Student: The binder covers a helix face and neighbouring loops on a response regulatory domain-containing protein from Hymenobacteraceae.

The target sequence is: MKTYLIDDDTLSTYLTEQLLRAEGFSNTINTFDSAQQALQQLVEDKDKAAPQVVFLDLNMPAMNGWEFLDALAPYEGELLGHCHIYILTSSLALADLEKSKSYDLVSGLIHKPIDIEEIRAIQSQLEEEDTSSNCVQG

The starting minibinder, 71 residues long, is: GLSPEEREQRRLAREAAPALAELRELLREATEKTVMSARDLRNYEAVAGTAPLPIVKEMQRRVREAIREAQ

Predicted complex (target, then binder):
């Protein structure tokens, strides 16, 4: 499962990456400490190598997570159903939850730091989506 | 013989070893004082033995801050 991890906090990035690898979530993890660099890479990759999962921190210098999501709007048609964004937050503010619902690419919010149970929940959710798209009535 | 990756991992681990020993003392103190969540403690302990020096030092800094705030 190709994964972007967009977070300018070095410890948070290291912890998340190590847990994702230990759970076998992905062996293809691209880490970014800049939302602008991640945006450029995602746009370059969107046709052939788009990430299936993006972990996106909100609080980053220069371009924050909301600005990153706004910049993806022109590409939503190519990403919907293929690229799932999970917002990382230090607190579960109701305003952030409500705002996240305005972004179709956002599949959920994760309270930092991510843990093993949250990683497994995302894996299960993505597997259920694959099963649902098959529409098997068995 | 060790692979190039295994040799580099051992070198990084030796580089971090003194700081790792200090981190483990800090984690014991944080546990005794109940100043870190069980989730944070598990996450730090899971990666500390293989973490590069800059990561170990950042962990030390955050654990010291948690201890200081409890005093």

How do they meet?

Tutor: The binder's second and third helices and their connecting loop cover the target's Thr10, Leu11, Tyr14, Leu15 and Gln18, reaching Asp9, Pro113 and Asp115 in its loops. All structures and binding effects here are model predictions, and experiments might show otherwise.

Student: Binder Ile55, in the third helix, rests against target Thr10, Leu11 and Tyr14. Is the Ile55→Leu mutant stronger or weaker than the starting design?

Tutor: Much weaker, by prediction. No reliable bound arrangement emerges, which suggests that isoleucine's branching matters as well as its greasiness.

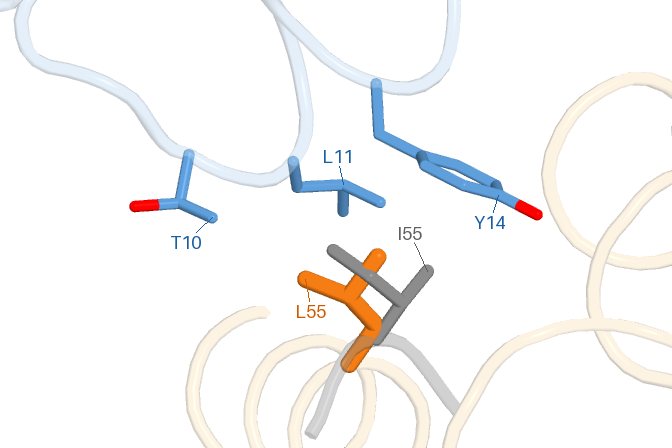
Ile55→Leu beside target Thr10, Leu11 and Tyr14, with the old side chain gray, the new one orange and target residues blue. Only one of the repeated predictions is pictured each time, with dashes for its possible hydrogen bonds; the text follows the consensus of the predictions, so the two can differ.

Student: Val47, in the binder's second helix, touches target Tyr14, Leu15 and Gln18. Would Val47→Leu lose grip?

Tutor: Yes, its predicted grip loosens, and its placement becomes uncertain. Leucine may be too long for this spot.

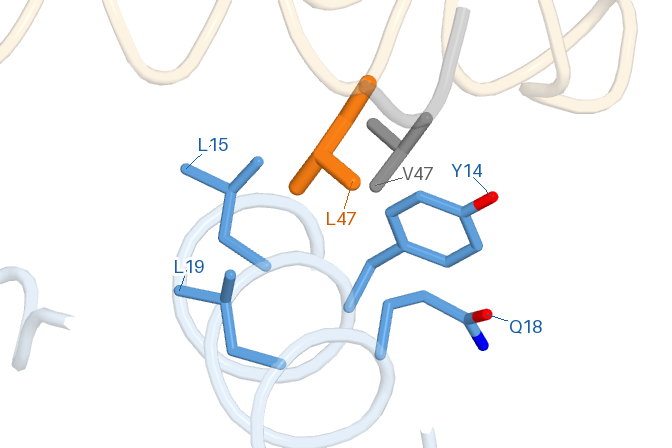
Val47→Leu with target Tyr14, Leu15, Gln18 and Leu19.

Student: Asn43, on the same helix, only grazes target Leu15, Leu19, Pro113 and Ile114. Does Asn43→Gln make the binder less effective?

Tutor: No, it is predicted to be more effective, and becomes the best design so far. Glutamine settles against target Leu15 and Pro113, probably because its extra methylene spans the gap.

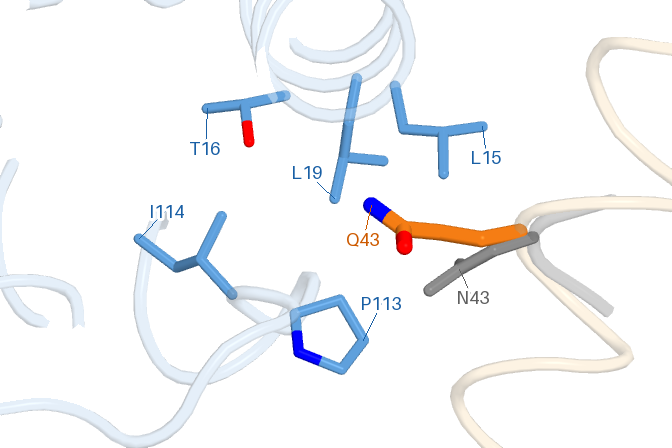
Asn43→Gln with target Leu15, Leu19, Pro113 and Ile114.

Student: In that design, binder Tyr44 leans on target Leu15. What is your estimate for Tyr44→Met?

Tutor: It greatly weakens binding, by this estimate, so tyrosine stays. Methionine makes no lasting target contact here, perhaps lacking the ring's breadth and rigidity.

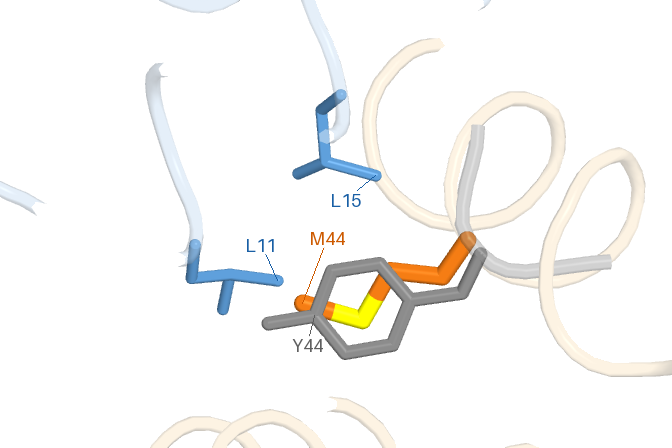
Tyr44→Met with target Leu11 and Leu15.

Student: Binder Gln43 lies against target Leu15 and Pro113. Which way does binding move with Gln43→Trp?

Tutor: Sharply downward, in the model. Tryptophan touches target Leu15, Thr16, Leu19, Pro113 and Ile114, and hydrogen-bonds to the Ile114 backbone. But binder Arg39, Tyr44 and Val47 lose their packing against target Pro113, Leu15 and Gln18, respectively. The bulky ring seems to gain contacts at its neighbours' expense.

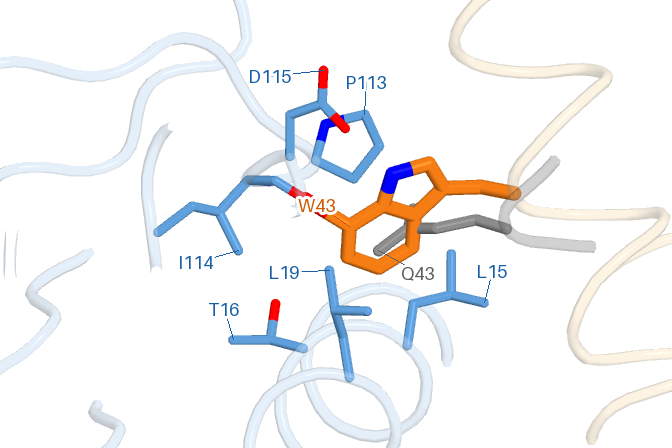
Gln43→Trp with target Leu15, Thr16, Leu19, Pro113 and Ile114.

Student: Binder Arg42 forms a salt bridge with target Asp115, and Ala51 in the binder's loop touches target Tyr14. Should Arg42→Pro/Ala51→Val be avoided?

Tutor: Yes, predicted binding drops steeply, with no dependable placement. Proline removes the charge and probably disrupts the second helix, while valine may crowd the target's ring, but their effects can't be separated.

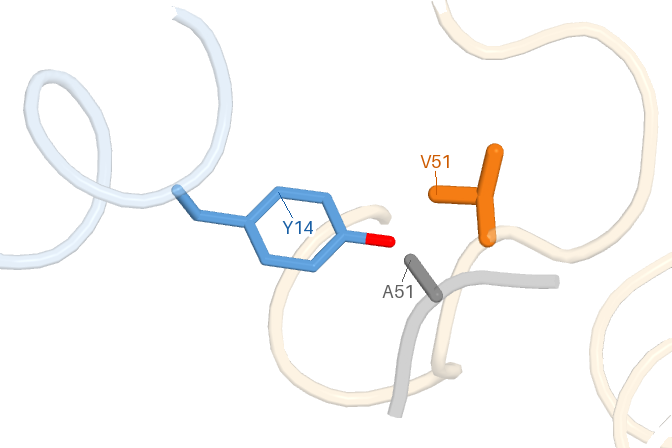
Ala51→Val with target Tyr14.

Student: Asp40, in the binder's second helix, sits against target Pro113. Is the Asp40→Phe mutant stronger or weaker than the best design so far?

Tutor: Stronger, by prediction, so Phe40 is carried forward with Gln43. It contacts target Lys112 as well as Pro113. An aromatic face plausibly suits the proline ring and lysine's hydrocarbon stem better than a carboxylate does.

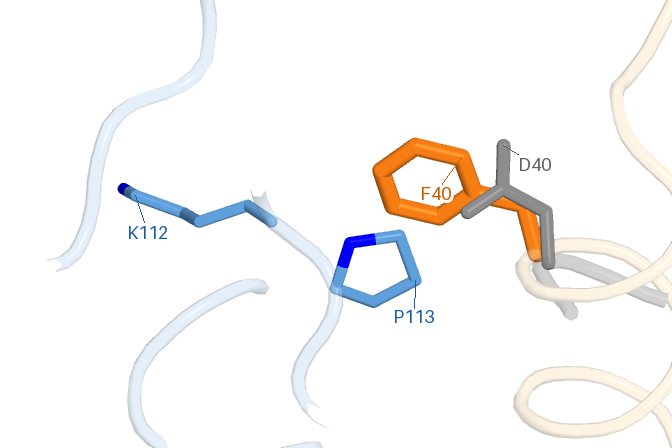
Asp40→Phe with target Lys112 and Pro113.

Student: The binder's loop residue Pro52 meets target Tyr14, and its third-helix Met59 meets target Leu11. Would Pro52→Trp/Met59→Tyr lose grip?

Tutor: Yes, the modelled grip loosens greatly, and no convincing complex forms. Either large ring, or both, could overfill the interface.

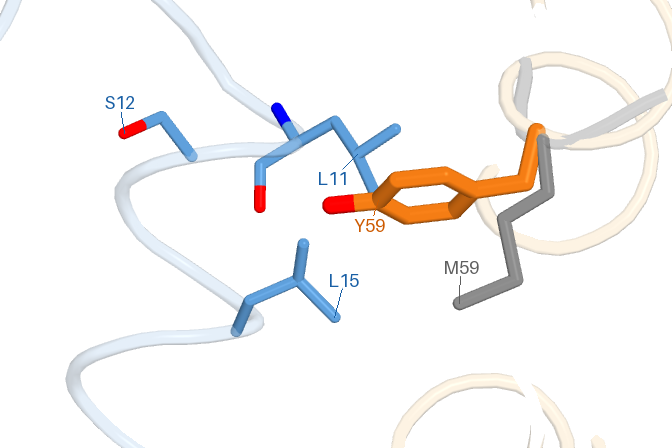
Met59→Tyr, overlaid on the earlier design's pose, with target Leu11, Ser12 and Leu15.

Student: Ala30, in the binder's first helix, has no regular contact with the target. Does Ala30→Ser make the binder less effective?

Tutor: Yes, far less effective in the prediction. Serine makes no regular contact either, so the interface doesn't explain it. A polar residue less inclined to form helices might unsettle the binder's fold.

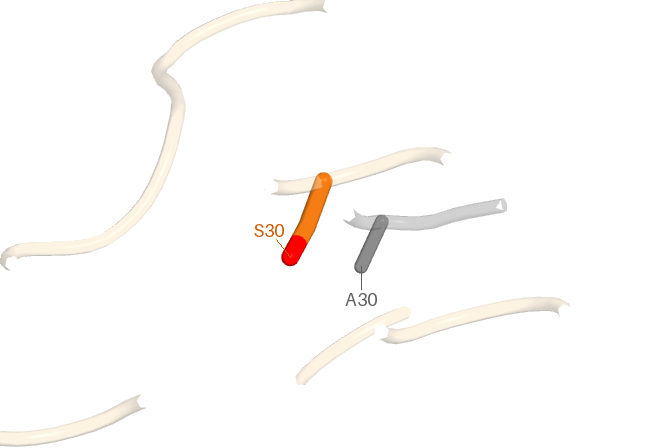
Ala30→Ser, with no target residue near enough to draw.

Student: Gln60, in the binder's third helix, also lacks a steady target partner. Does Gln60→Leu strengthen, weaken or preserve binding?

Tutor: It roughly preserves it, by this estimate, and isn't adopted. Leucine finds no partner either, so its greasy surface presumably adds little.

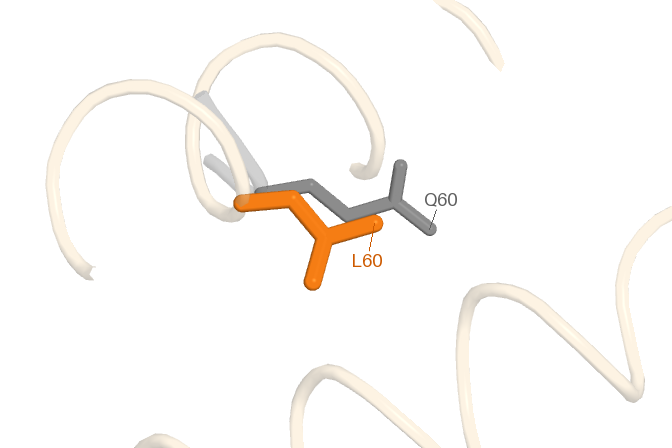
Gln60→Leu, with no target residue in drawing range.

Student: Met36, in the loop before the binder's second helix, makes no lasting target contact. Which way does binding move with Met36→Ile?

Tutor: Far downward, as computed. Isoleucine doesn't engage the target, although binder Arg39 gains a hydrogen bond to the backbone of target His111. These contacts don't account for the loss; the loop's shape may be altered.

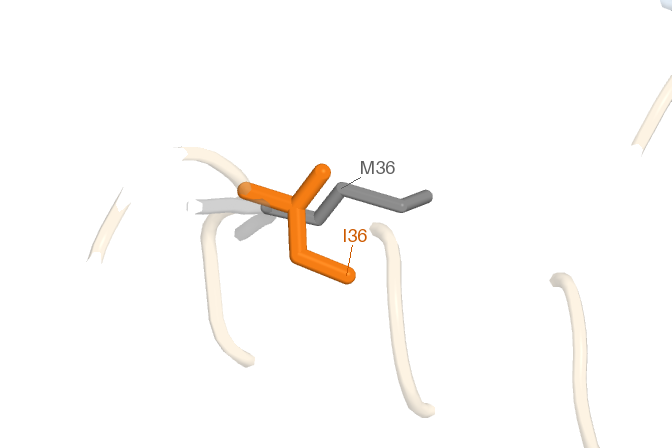
Met36→Ile, with no target residue close enough to show.

Student: Binder Arg39, in the second helix, touches target Pro113 and Asp115, hydrogen-bonds to the Pro113 backbone, and forms salt bridges with Asp115 and Glu118. Binder Tyr44 now touches target Leu11 and Leu15. Should Arg39→Leu/Tyr44→Met be avoided?

Tutor: No, it boosts predicted binding, and both changes are kept. Leu39 gives up the polar bonds but still lies against target Pro113 and Asp115. Met44 touches target Leu15, which binder Val47 releases. Exposed salt bridges may be worth little in competition with water. Still, neither change can take the credit alone. Since Tyr44→Met fares badly by itself in an earlier design, its effect may depend on having Leu39 or Phe40 nearby.

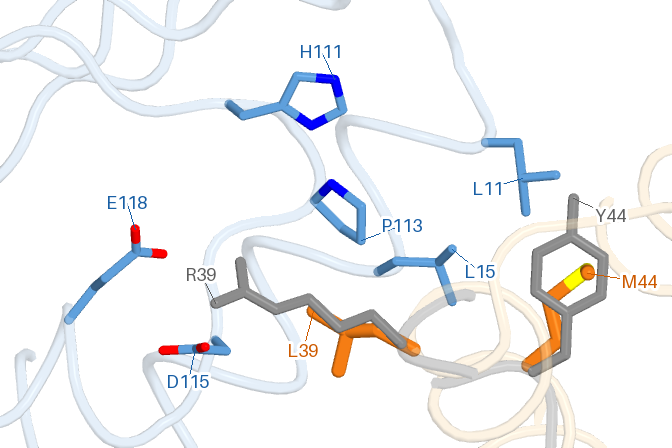
Arg39→Leu/Tyr44→Met with target Leu11, Leu15, Pro113, Asp115 and Glu118.

Student: Binder Leu39 now covers target Pro113 and Asp115, while binder Val47 meets target Tyr14 and Gln18. Is the Leu39→Arg/Val47→Ala mutant stronger or weaker?

Tutor: Weaker, the model predicts. Arginine recovers its hydrogen bond and salt bridges, but alanine only brushes target Tyr14 and Leu15, and binder Met44 loses that leucine. Lost nonpolar packing may outweigh the restored polar bonds, though neither change is isolated.

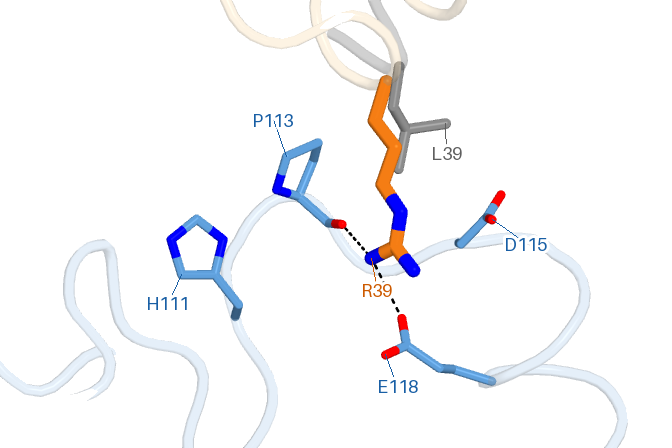
Leu39→Arg with target His111, Pro113, Asp115 and Glu118.

Student: Thr50, in the binder's loop, just skims target Tyr14. Would Thr50→Val lose grip?

Tutor: Yes, its grip is expected to loosen. Valine skims the same ring, so the contacts offer no explanation. Threonine's hydroxyl might help organise the loop.

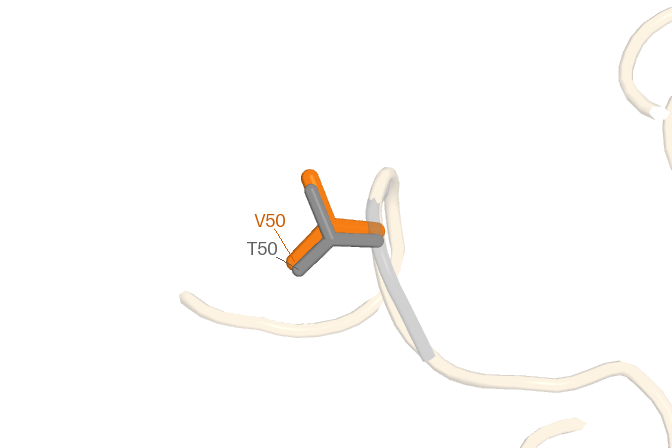
Thr50→Val, with no target residue near enough to draw.

Student: Arg62, in the binder's third helix, forms a salt bridge with target Asp9 and lies against target Leu11. Does Arg62→Val make the binder less effective?

Tutor: Yes, less effective, by prediction. Valine keeps the leucine contact but cannot pair with the aspartate, which is the likely cost.

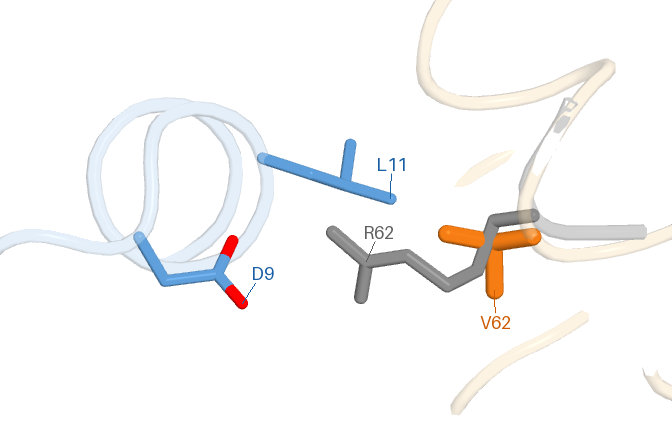
Arg62→Val with target Asp9 and Leu11.

Student: Binder Met59 rests on target Leu11. What is your best estimate for Met59→Val?

Tutor: It weakens binding severely, by this estimate, leaving the binder without a trustworthy position. Short, branched valine probably can't match methionine's reach, and it suits a helix less well.

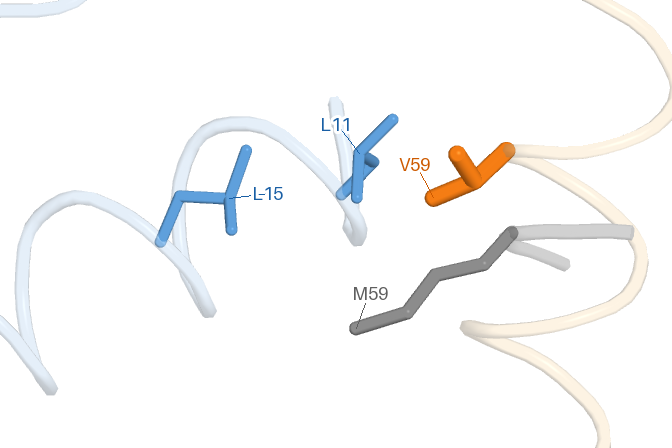
Met59→Val with target Leu11 and Leu15.

Student: Binder Ile55 now touches target Tyr14, and binder Arg62 still engages target Asp9 and Leu11. Which way does binding move with Ile55→Thr/Arg62→Lys?

Tutor: Steeply downward, in the prediction. Both replacements keep those contacts, salt bridge included, so the cause is unclear. Threonine may be too small and polar, or lysine may pair less well than arginine.

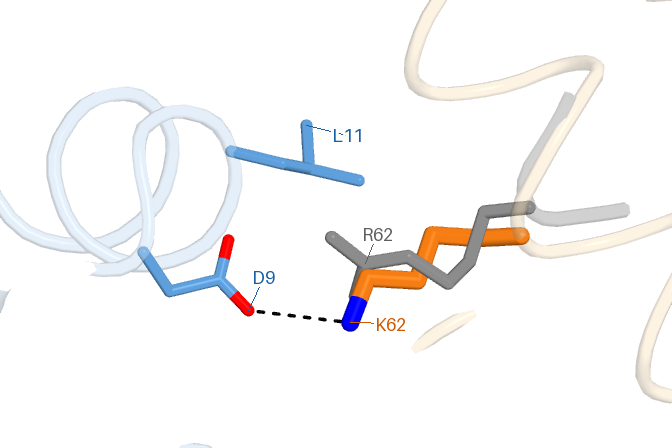
Arg62→Lys with target Asp9 and Leu11.

Student: Which design is best overall?

Tutor: The one carrying Arg39→Leu/Asp40→Phe/Asn43→Gln/Tyr44→Met. It is predicted to bind far better than the starting design, with a confidently modelled interface.

Its sequence is: GLSPEEREQRRLAREAAPALAELRELLREATEKTVMSALFLRQMEAVAGTAPLPIVKEMQRRVREAIREAQ

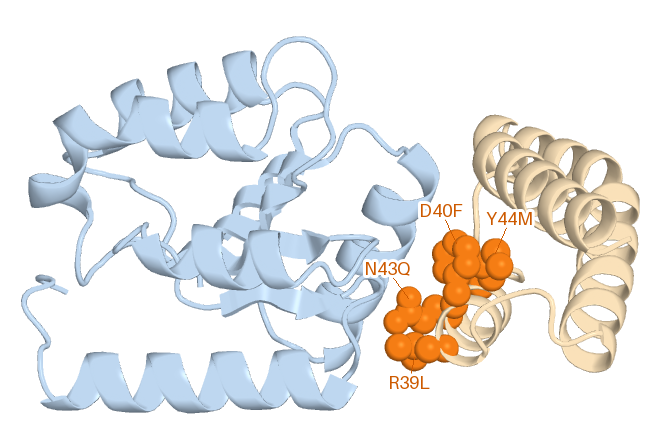
The whole final complex, with the target pale blue, the binder pale orange and side chains that differ from the start as orange spheres.

Student: So what does this target want from a binder?

Tutor: The predictions favor closely fitted, mostly nonpolar cover for its helix face and Pro113 loop. On the binder's second helix, that means an aromatic Phe40, which in the final complex reaches target Leu11, Leu15 and Pro113. A slender Gln43 spans target Leu15 and Pro113 and hydrogen-bonds to the Ile114 backbone. The binder's nonpolar Leu39 and Met44 are favored as a pair in this setting.

Around target Tyr14, the predictions favor keeping the binder's compact Val47, Ala51, Pro52 and Ile55. At target Leu11 they favor a long, flexible Met59 on the binder, with Arg62 alongside supplying positive charge for target Asp9.

They argue against oversized rings in snug sites, proline in the contact helix, and shortening or reshaping side chains that already fit. They also favor leaving binder Ala30, Met36 and Thr50 alone, even though these make little or no contact with the target.